User: The target is 2-amino-4-hydroxy-6-hydroxymethyldihydropteridine pyrophosphokinase from Flavobacteriales: MSQHKVVLLLGSNLGDQKKNLLTALDKIKQAGNEIFKVTDFLISDPVEFASSNIFCNIASIIFTHLSPFQLLILVKSIEAEMGRTEDSVITGGYTDRVIDIDIVTFNEIKFISERLKIPHQKHLSEREFSRILLKDFI

The starting nanobody, numbered sequentially along its chain, is: QLQLVESGGGLVQAGGSLRLSCTASGSALLMGWFRQGPGKEREFVAYIKVIVDNTYYADSVKGRFTISRDNAKNTLYLQMNSLKSEDTAVYYCAASDSFNPGDFDVWGKGTRVTVSS

In silico complex, binder last:
Amino acid sequence: MSQHKVVLLLGSNLGDQKKNLLTALDKIKQAGNEIFKVTDFLISDPVEFASSNIFCNIASIIFTHLSPFQLLILVKSIEAEMGRTEDSVITGGYTDRVIDIDIVTFNEIKFISERLKIPHQKHLSEREFSRILLKDFI
Amino acid sequence: QLQLVESGGGLVQAGGSLRLSCTASGSALLMGWFRQGPGKEREFVAYIKVIVDNTYYADSVKGRFTISRDNAKNTLYLQMNSLKSEDTAVYYCAASDSFNPGDFDVWGKGTRVTVSS
């Protein structure tokens, strides 16, 4: 049975951010995936007028037997489950979230659809916090 | 601010067992146990890398002590078996936001373990 090497980026800016990140990783592990590597927490304070909430990020390497779309369904179900058990209020396009789980790479494939684009271009090229976290993984 | 509270210390006969608990008020990437015996410097006992679940032990306790963690309860455990008088110490829970074991920077107040012969 083949395993796929996947790089995830997780973020939280609502509630207990570190607990949310670790809870999400634990849920991924409990779904039958292997958590191979995890970075240290990266905490971003809001710049003056950019955001009102502290943002915390972590990156992870996992191994999964799931396909890219099956993995997307799993991570979206985890996001929904965690939002339902805490504050589920979401405002506008930019939202405060208990948890975000982005699939950054899946093996070395390109996969482009309306709901999933791999590799995740913004994390790889445009977002400094993502490049800091992913430095040792990619 | 992360707070750590140890419990489970006490008096035990040599050869006996004891389980220490450490409840954390928040999350960390690295959690561990240290101890300080009478007239001695504080020494490493064991640590665990949270979520990844790798464990590491001092040679003096390997095979007798087991570190574990309940993520849901945010609680760290130290199961101490085959206790010796040399294990008498104040045991401290420690934590870090780094996987670097030299970076423990949050400490509990300790729980006393006395092993009588």

Expert: All structures and binding outcomes here are computed predictions rather than measurements.

User: Binder D53 forms a salt bridge with target K29, while binder G102 has no stable contact. D53G/G102D: keep or toss?

Expert: Toss; predicted binding worsens, so the starting design remains the reference, the best so far. The mutant cannot be placed reliably on the target. Glycine cannot form the salt bridge, a plausible cause, though the substitutions are not separated.

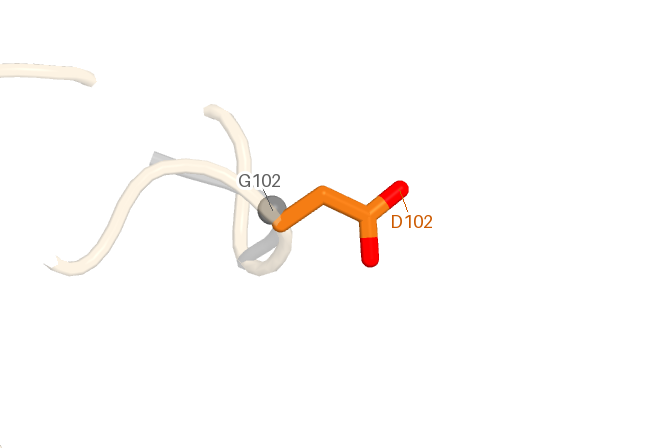
G102D overlaid on the reference pose, old side chain gray and new orange, with no target residue (blue elsewhere) near enough to draw. In every panel, a dashed line is a polar contact in that particular model; the text follows the consensus of the predictions, so the two can differ.

User: Binder S98 grazes target D40, and binder F99 rests against target V38 and hydrogen-bonds to D40 through the backbone. Is S98G/F99Y likely to harm binding?

Expert: Yes, it is predicted to be harmful, and its placement is uncertain. Glycine may loosen the loop, or tyrosine's hydroxyl may sit poorly beside the nonpolar valine.

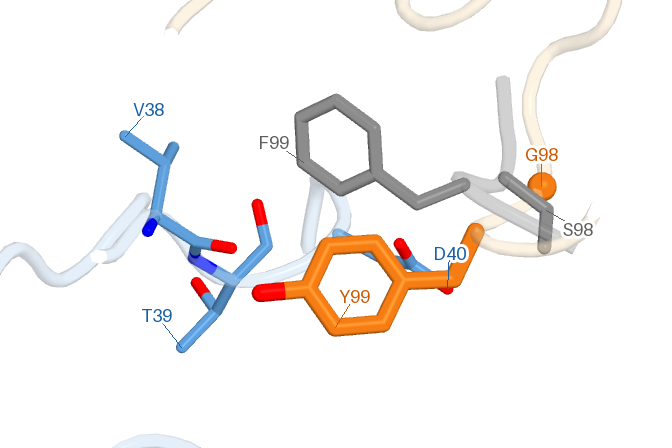
S98G/F99Y overlaid on the reference pose, with target V38, T39 and D40.

User: Binder S27 lies against target K18, and binder A28 brushes target L22. Is S27W/A28L worth pursuing?

Expert: No, it is expected to bind worse. No dependable arrangement emerges, but both side chains grow, so crowding is possible.

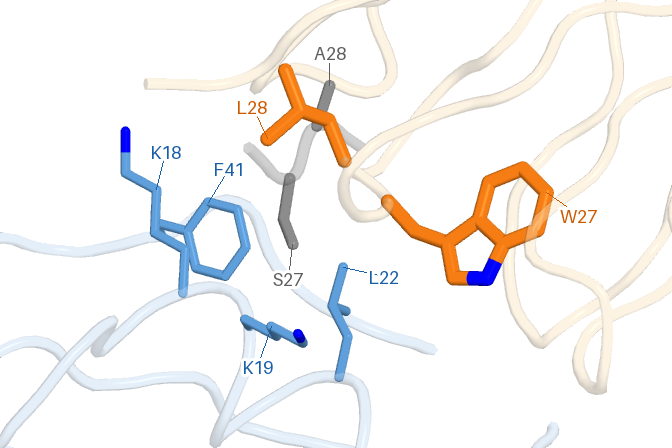
S27W/A28L with target K18, K19, L22 and F41.

User: Binder L29 sits against target D40 and F41; binder D97 also meets F41 and forms a salt bridge with target K18. True or false: L29M/D97Y binds less tightly than the reference.

Expert: True, as modelled, and its contacts are unresolved. Flexible methionine may fit less snugly than leucine, or tyrosine may be too bulky at 97.

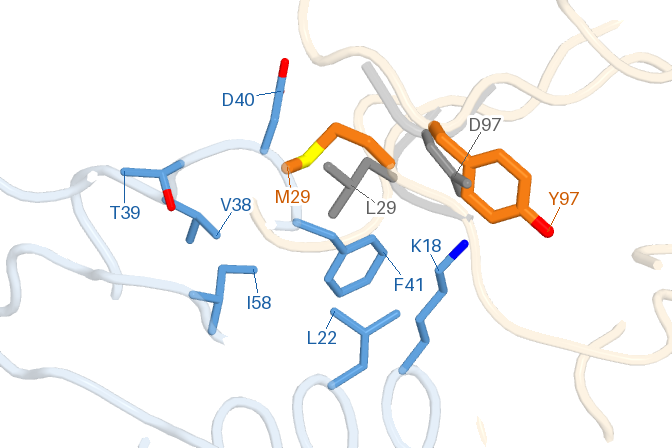
L29M/D97Y overlaid on the reference pose, near target K18, D40 and F41.

User: Binder I51 nestles against target L22, D26 and I35, with a backbone hydrogen bond to target K29. Binder S98 skims target D40. I51V/S98F: keep or toss?

Expert: Toss; computed binding worsens, with no trustworthy geometry. Valine is one carbon smaller and may underfill that largely hydrophobic patch, though the large phenylalanine could equally be responsible.

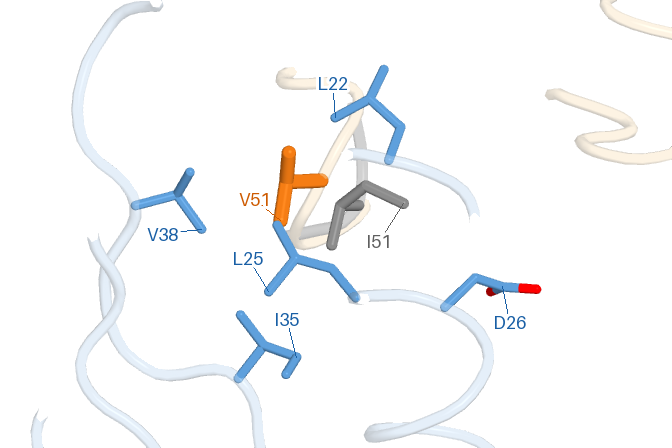
I51V overlaid on the reference pose, near target L22, D26 and I35.

User: L29W/D97K again replaces the binder leucine beside target D40 and F41 and the aspartate paired with target K18. Is it likely to be harmful?

Expert: Yes, predicted binding weakens. The structure is too uncertain to show why, but lysine could repel target K18, and tryptophan may not fit the leucine's space.

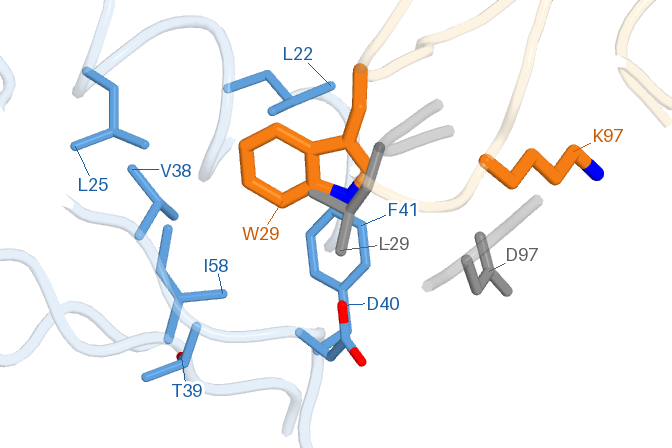
L29W/D97K near target V38, D40 and F41.

User: Is L29Y/D53F worth pursuing? It changes that same leucine and the binder aspartate paired with target K29.

Expert: No, it is modelled to bind worse and finds no clear position. Phenylalanine cannot form a salt bridge, and tyrosine may crowd target D40 and F41.

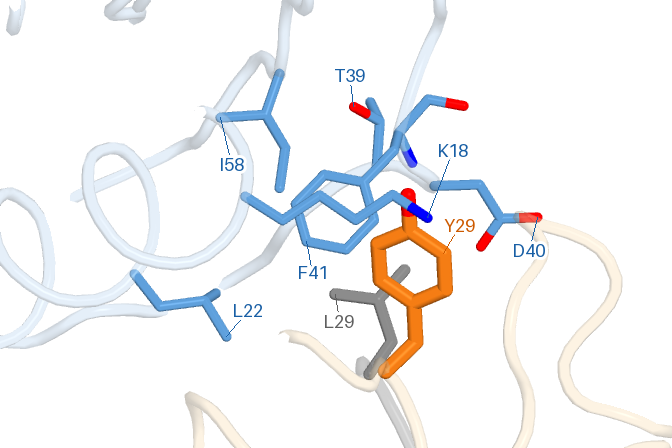
L29Y overlaid on the reference pose, near target D40, F41 and I58.

User: Binder S27 contacts target K18, and binder V52 just reaches target V38. True or false: S27D/V52L binds less tightly than the reference.

Expert: True, according to the prediction. An aspartate near a lysine looks attractive, as does a larger hydrophobic residue near a valine, and without a reliable structure the loss goes unexplained.

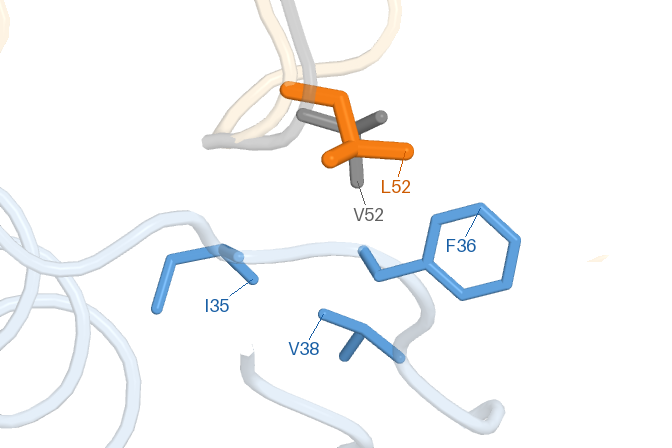
V52L overlaid on the reference pose, with target I35, F36 and V38.

User: Binder D97 pairs with target K18 and leans on F41, while binder F99 engages target V38 and D40. D97S/F99V: keep or toss?

Expert: Keep; predicted binding improves, and this becomes the reference. Binder S97 only grazes target K18, D40 and F41. Binder V99 retains the backbone hydrogen bond to D40 but loses the V38 packing, and binder S27 gains a hydrogen bond to the backbone of target K19. Smaller side chains may let the loops settle better, outweighing the lost salt bridge, though neither substitution can be credited alone.

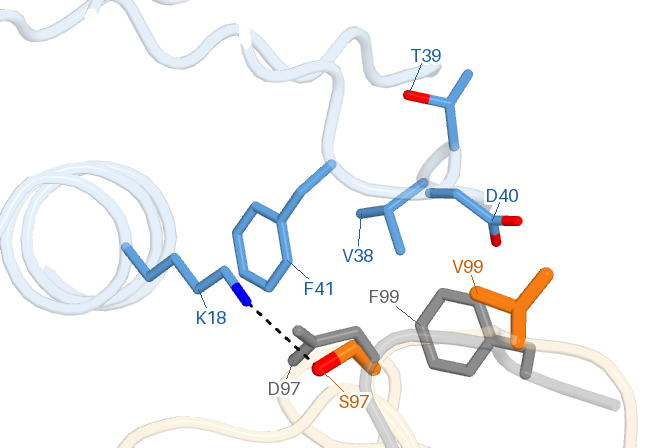
D97S/F99V near target K18, V38, D40 and F41.

User: Binder A28 lightly touches target L22, as binder S97 does target K18, D40 and F41. Is A28I/S97R likely to be harmful?

Expert: Yes, predicted binding is far worse, with no settled placement. Arginine brings bulk and positive charge near target K18. That fits the tyrosine and lysine mutants in suggesting limited room at 97, but isoleucine may contribute too.

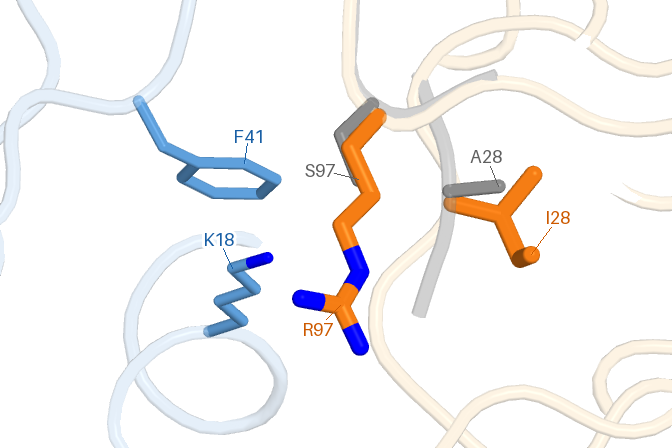
A28I/S97R overlaid on the reference pose, with target K18 and F41.

User: Binder A28 still brushes target L22, and binder V52 now rests against target V38. Is A28Y/V52I worth pursuing?

Expert: Yes, it is predicted to bind far better and becomes the reference. Binder Y28 still only brushes L22, but binder I52 spreads across target I35, K37 and V38, and binder V99 now meets V38 too. The contacts suggest better packing along this target strand, without excluding a role for tyrosine. Isoleucine extends valine while keeping its branch next to the backbone, which the earlier leucine lacks.

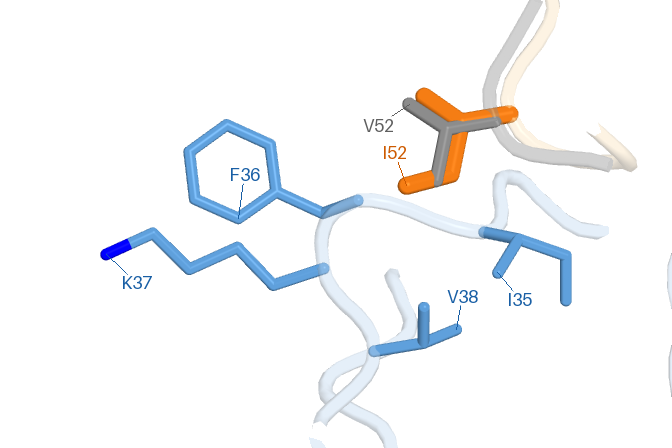
V52I with target I35, F36, K37 and V38.

User: Binder L29 still lies against target D40 and F41, and binder D53 pairs with target K29. True or false: L29I/D53E binds less tightly than the reference.

Expert: True, far less tightly in the prediction, and its contacts cannot be assigned. Hydrophobicity and charge are preserved, so shape probably matters: the branching at 29, the reach at 53, or both.

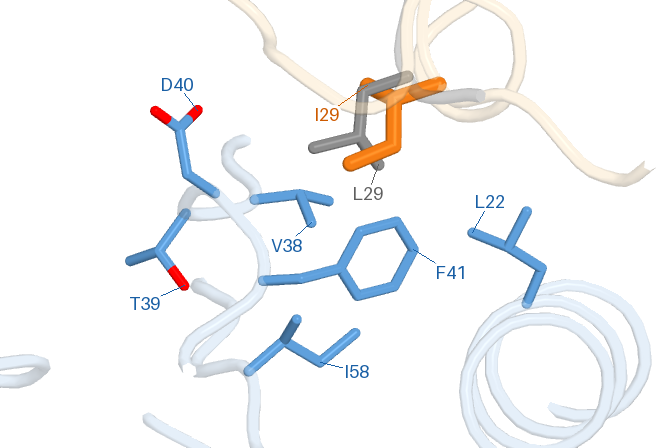
L29I near target L22, D40, F41 and I58.

User: L29F/V99A changes that leucine and binder V99, which touches target V38 and has the backbone bond to D40. Keep or toss?

Expert: Toss; computed binding falls sharply, leaving the complex poorly defined. Phenylalanine may be the wrong shape for the leucine's site, and alanine may be too short to reach V38.

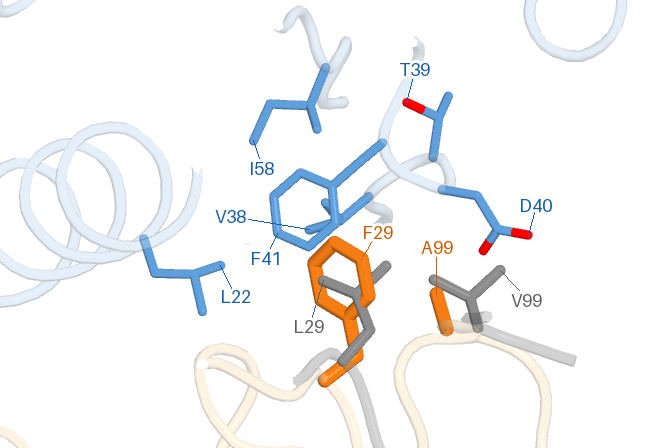
L29F/V99A near target V38, D40 and F41.

User: Neither G102 nor D105 of the binder contacts the target consistently. Is G102D/D105N likely to be harmful?

Expert: No, it is predicted to be beneficial and becomes the reference. Neither new residue makes a lasting contact, and binder S98 loses a hydrogen bond to target D40, so the contacts do not explain the gain. G102D also appears in the first mutant, which hints that D53G is the problem there, although the backgrounds differ.

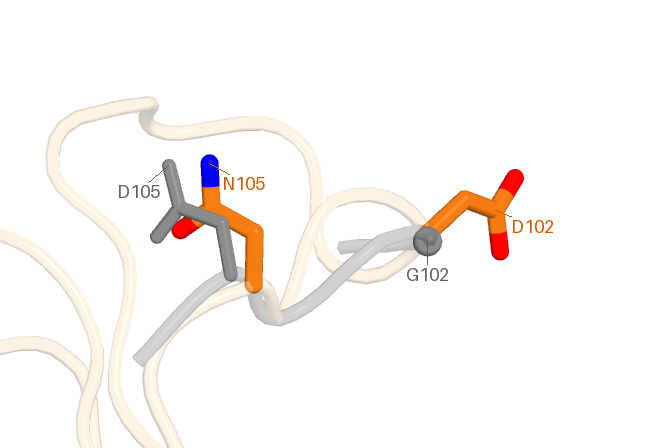
G102D/D105N, with no target residue near enough to draw.

User: Binder I52 covers target I35, K37 and V38, and binder V99 meets target V38 and D40. Is I52G/V99W worth pursuing?

Expert: No, it is expected to bind far worse, with no credible placement. Glycine removes the side chain lying along the strand, and tryptophan probably overfills the valine's space.

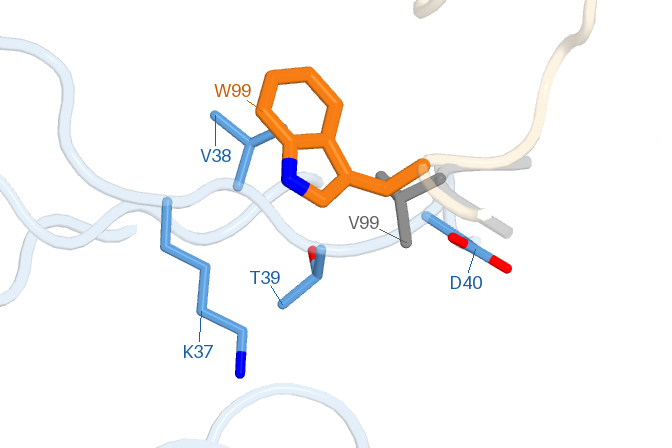
V99W with target K37, V38, T39 and D40.

User: Binder I51 now contacts target L22, L25, D26 and I35, keeping its backbone bond to target K29, while binder S98 skims target D40. True or false: I51T/S98T binds less tightly than the reference.

Expert: True, the predicted loss is large, and the geometry is unreliable. Threonine at 51 is smaller and more polar, probably a poor match for that patch; the added branch at 98 might also disturb its loop.

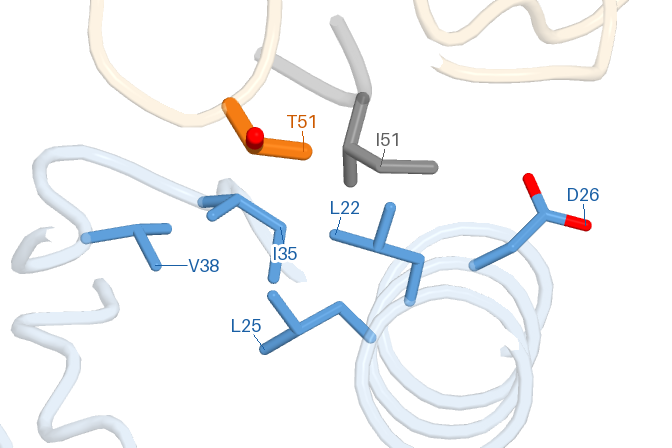
I51T near target L22, L25, D26 and I35.

User: Which design is best overall?

Expert: The one carrying A28Y/V52I/D97S/F99V/G102D/D105N, which has a confidently modelled interface and far better predicted binding than the start: QLQLVESGGGLVQAGGSLRLSCTASGSYLLMGWFRQGPGKEREFVAYIKVIIDNTYYADSVKGRFTISRDNAKNTLYLQMNSLKSEDTAVYYCAASSSVNPDDFNVWGKGTRVTVSS

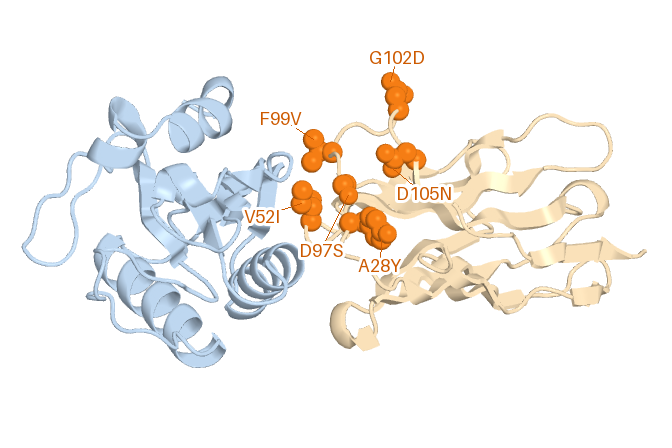
The final complex, target pale blue and binder pale orange, with side chains that differ from the start as orange spheres.

User: What does this target want from a binder?

Expert: The predictions favor medium-sized, branched hydrophobic side chains across its helix, strand and adjoining loop. On the binder, that means I51 against target L22, L25, D26 and I35; I52 along target I35, K37 and V38; L29 against target D40 and F41; and V99 beside target V38.

Polar contacts complete the site. Binder D53 forms a salt bridge with target K29, binder N71 hydrogen-bonds to target D26, and binder S27 rests against target K18. Backbone hydrogen bonds link binder I51 and V99 to target K29 and D40, respectively. A small serine is favored at binder 97, where the salt bridge appears dispensable. Binder Y28, D102 and N105 accompany gains without a clear contact role.

Because substitutions come in pairs, rules for single positions remain inferences. The predictions argue against replacing binder L29, I51 or D53, even conservatively, and give no support for changing S27 or S98. They also disfavor leucine or glycine at 52, bulky or positive residues at 97, and aromatic residues or alanine at 99.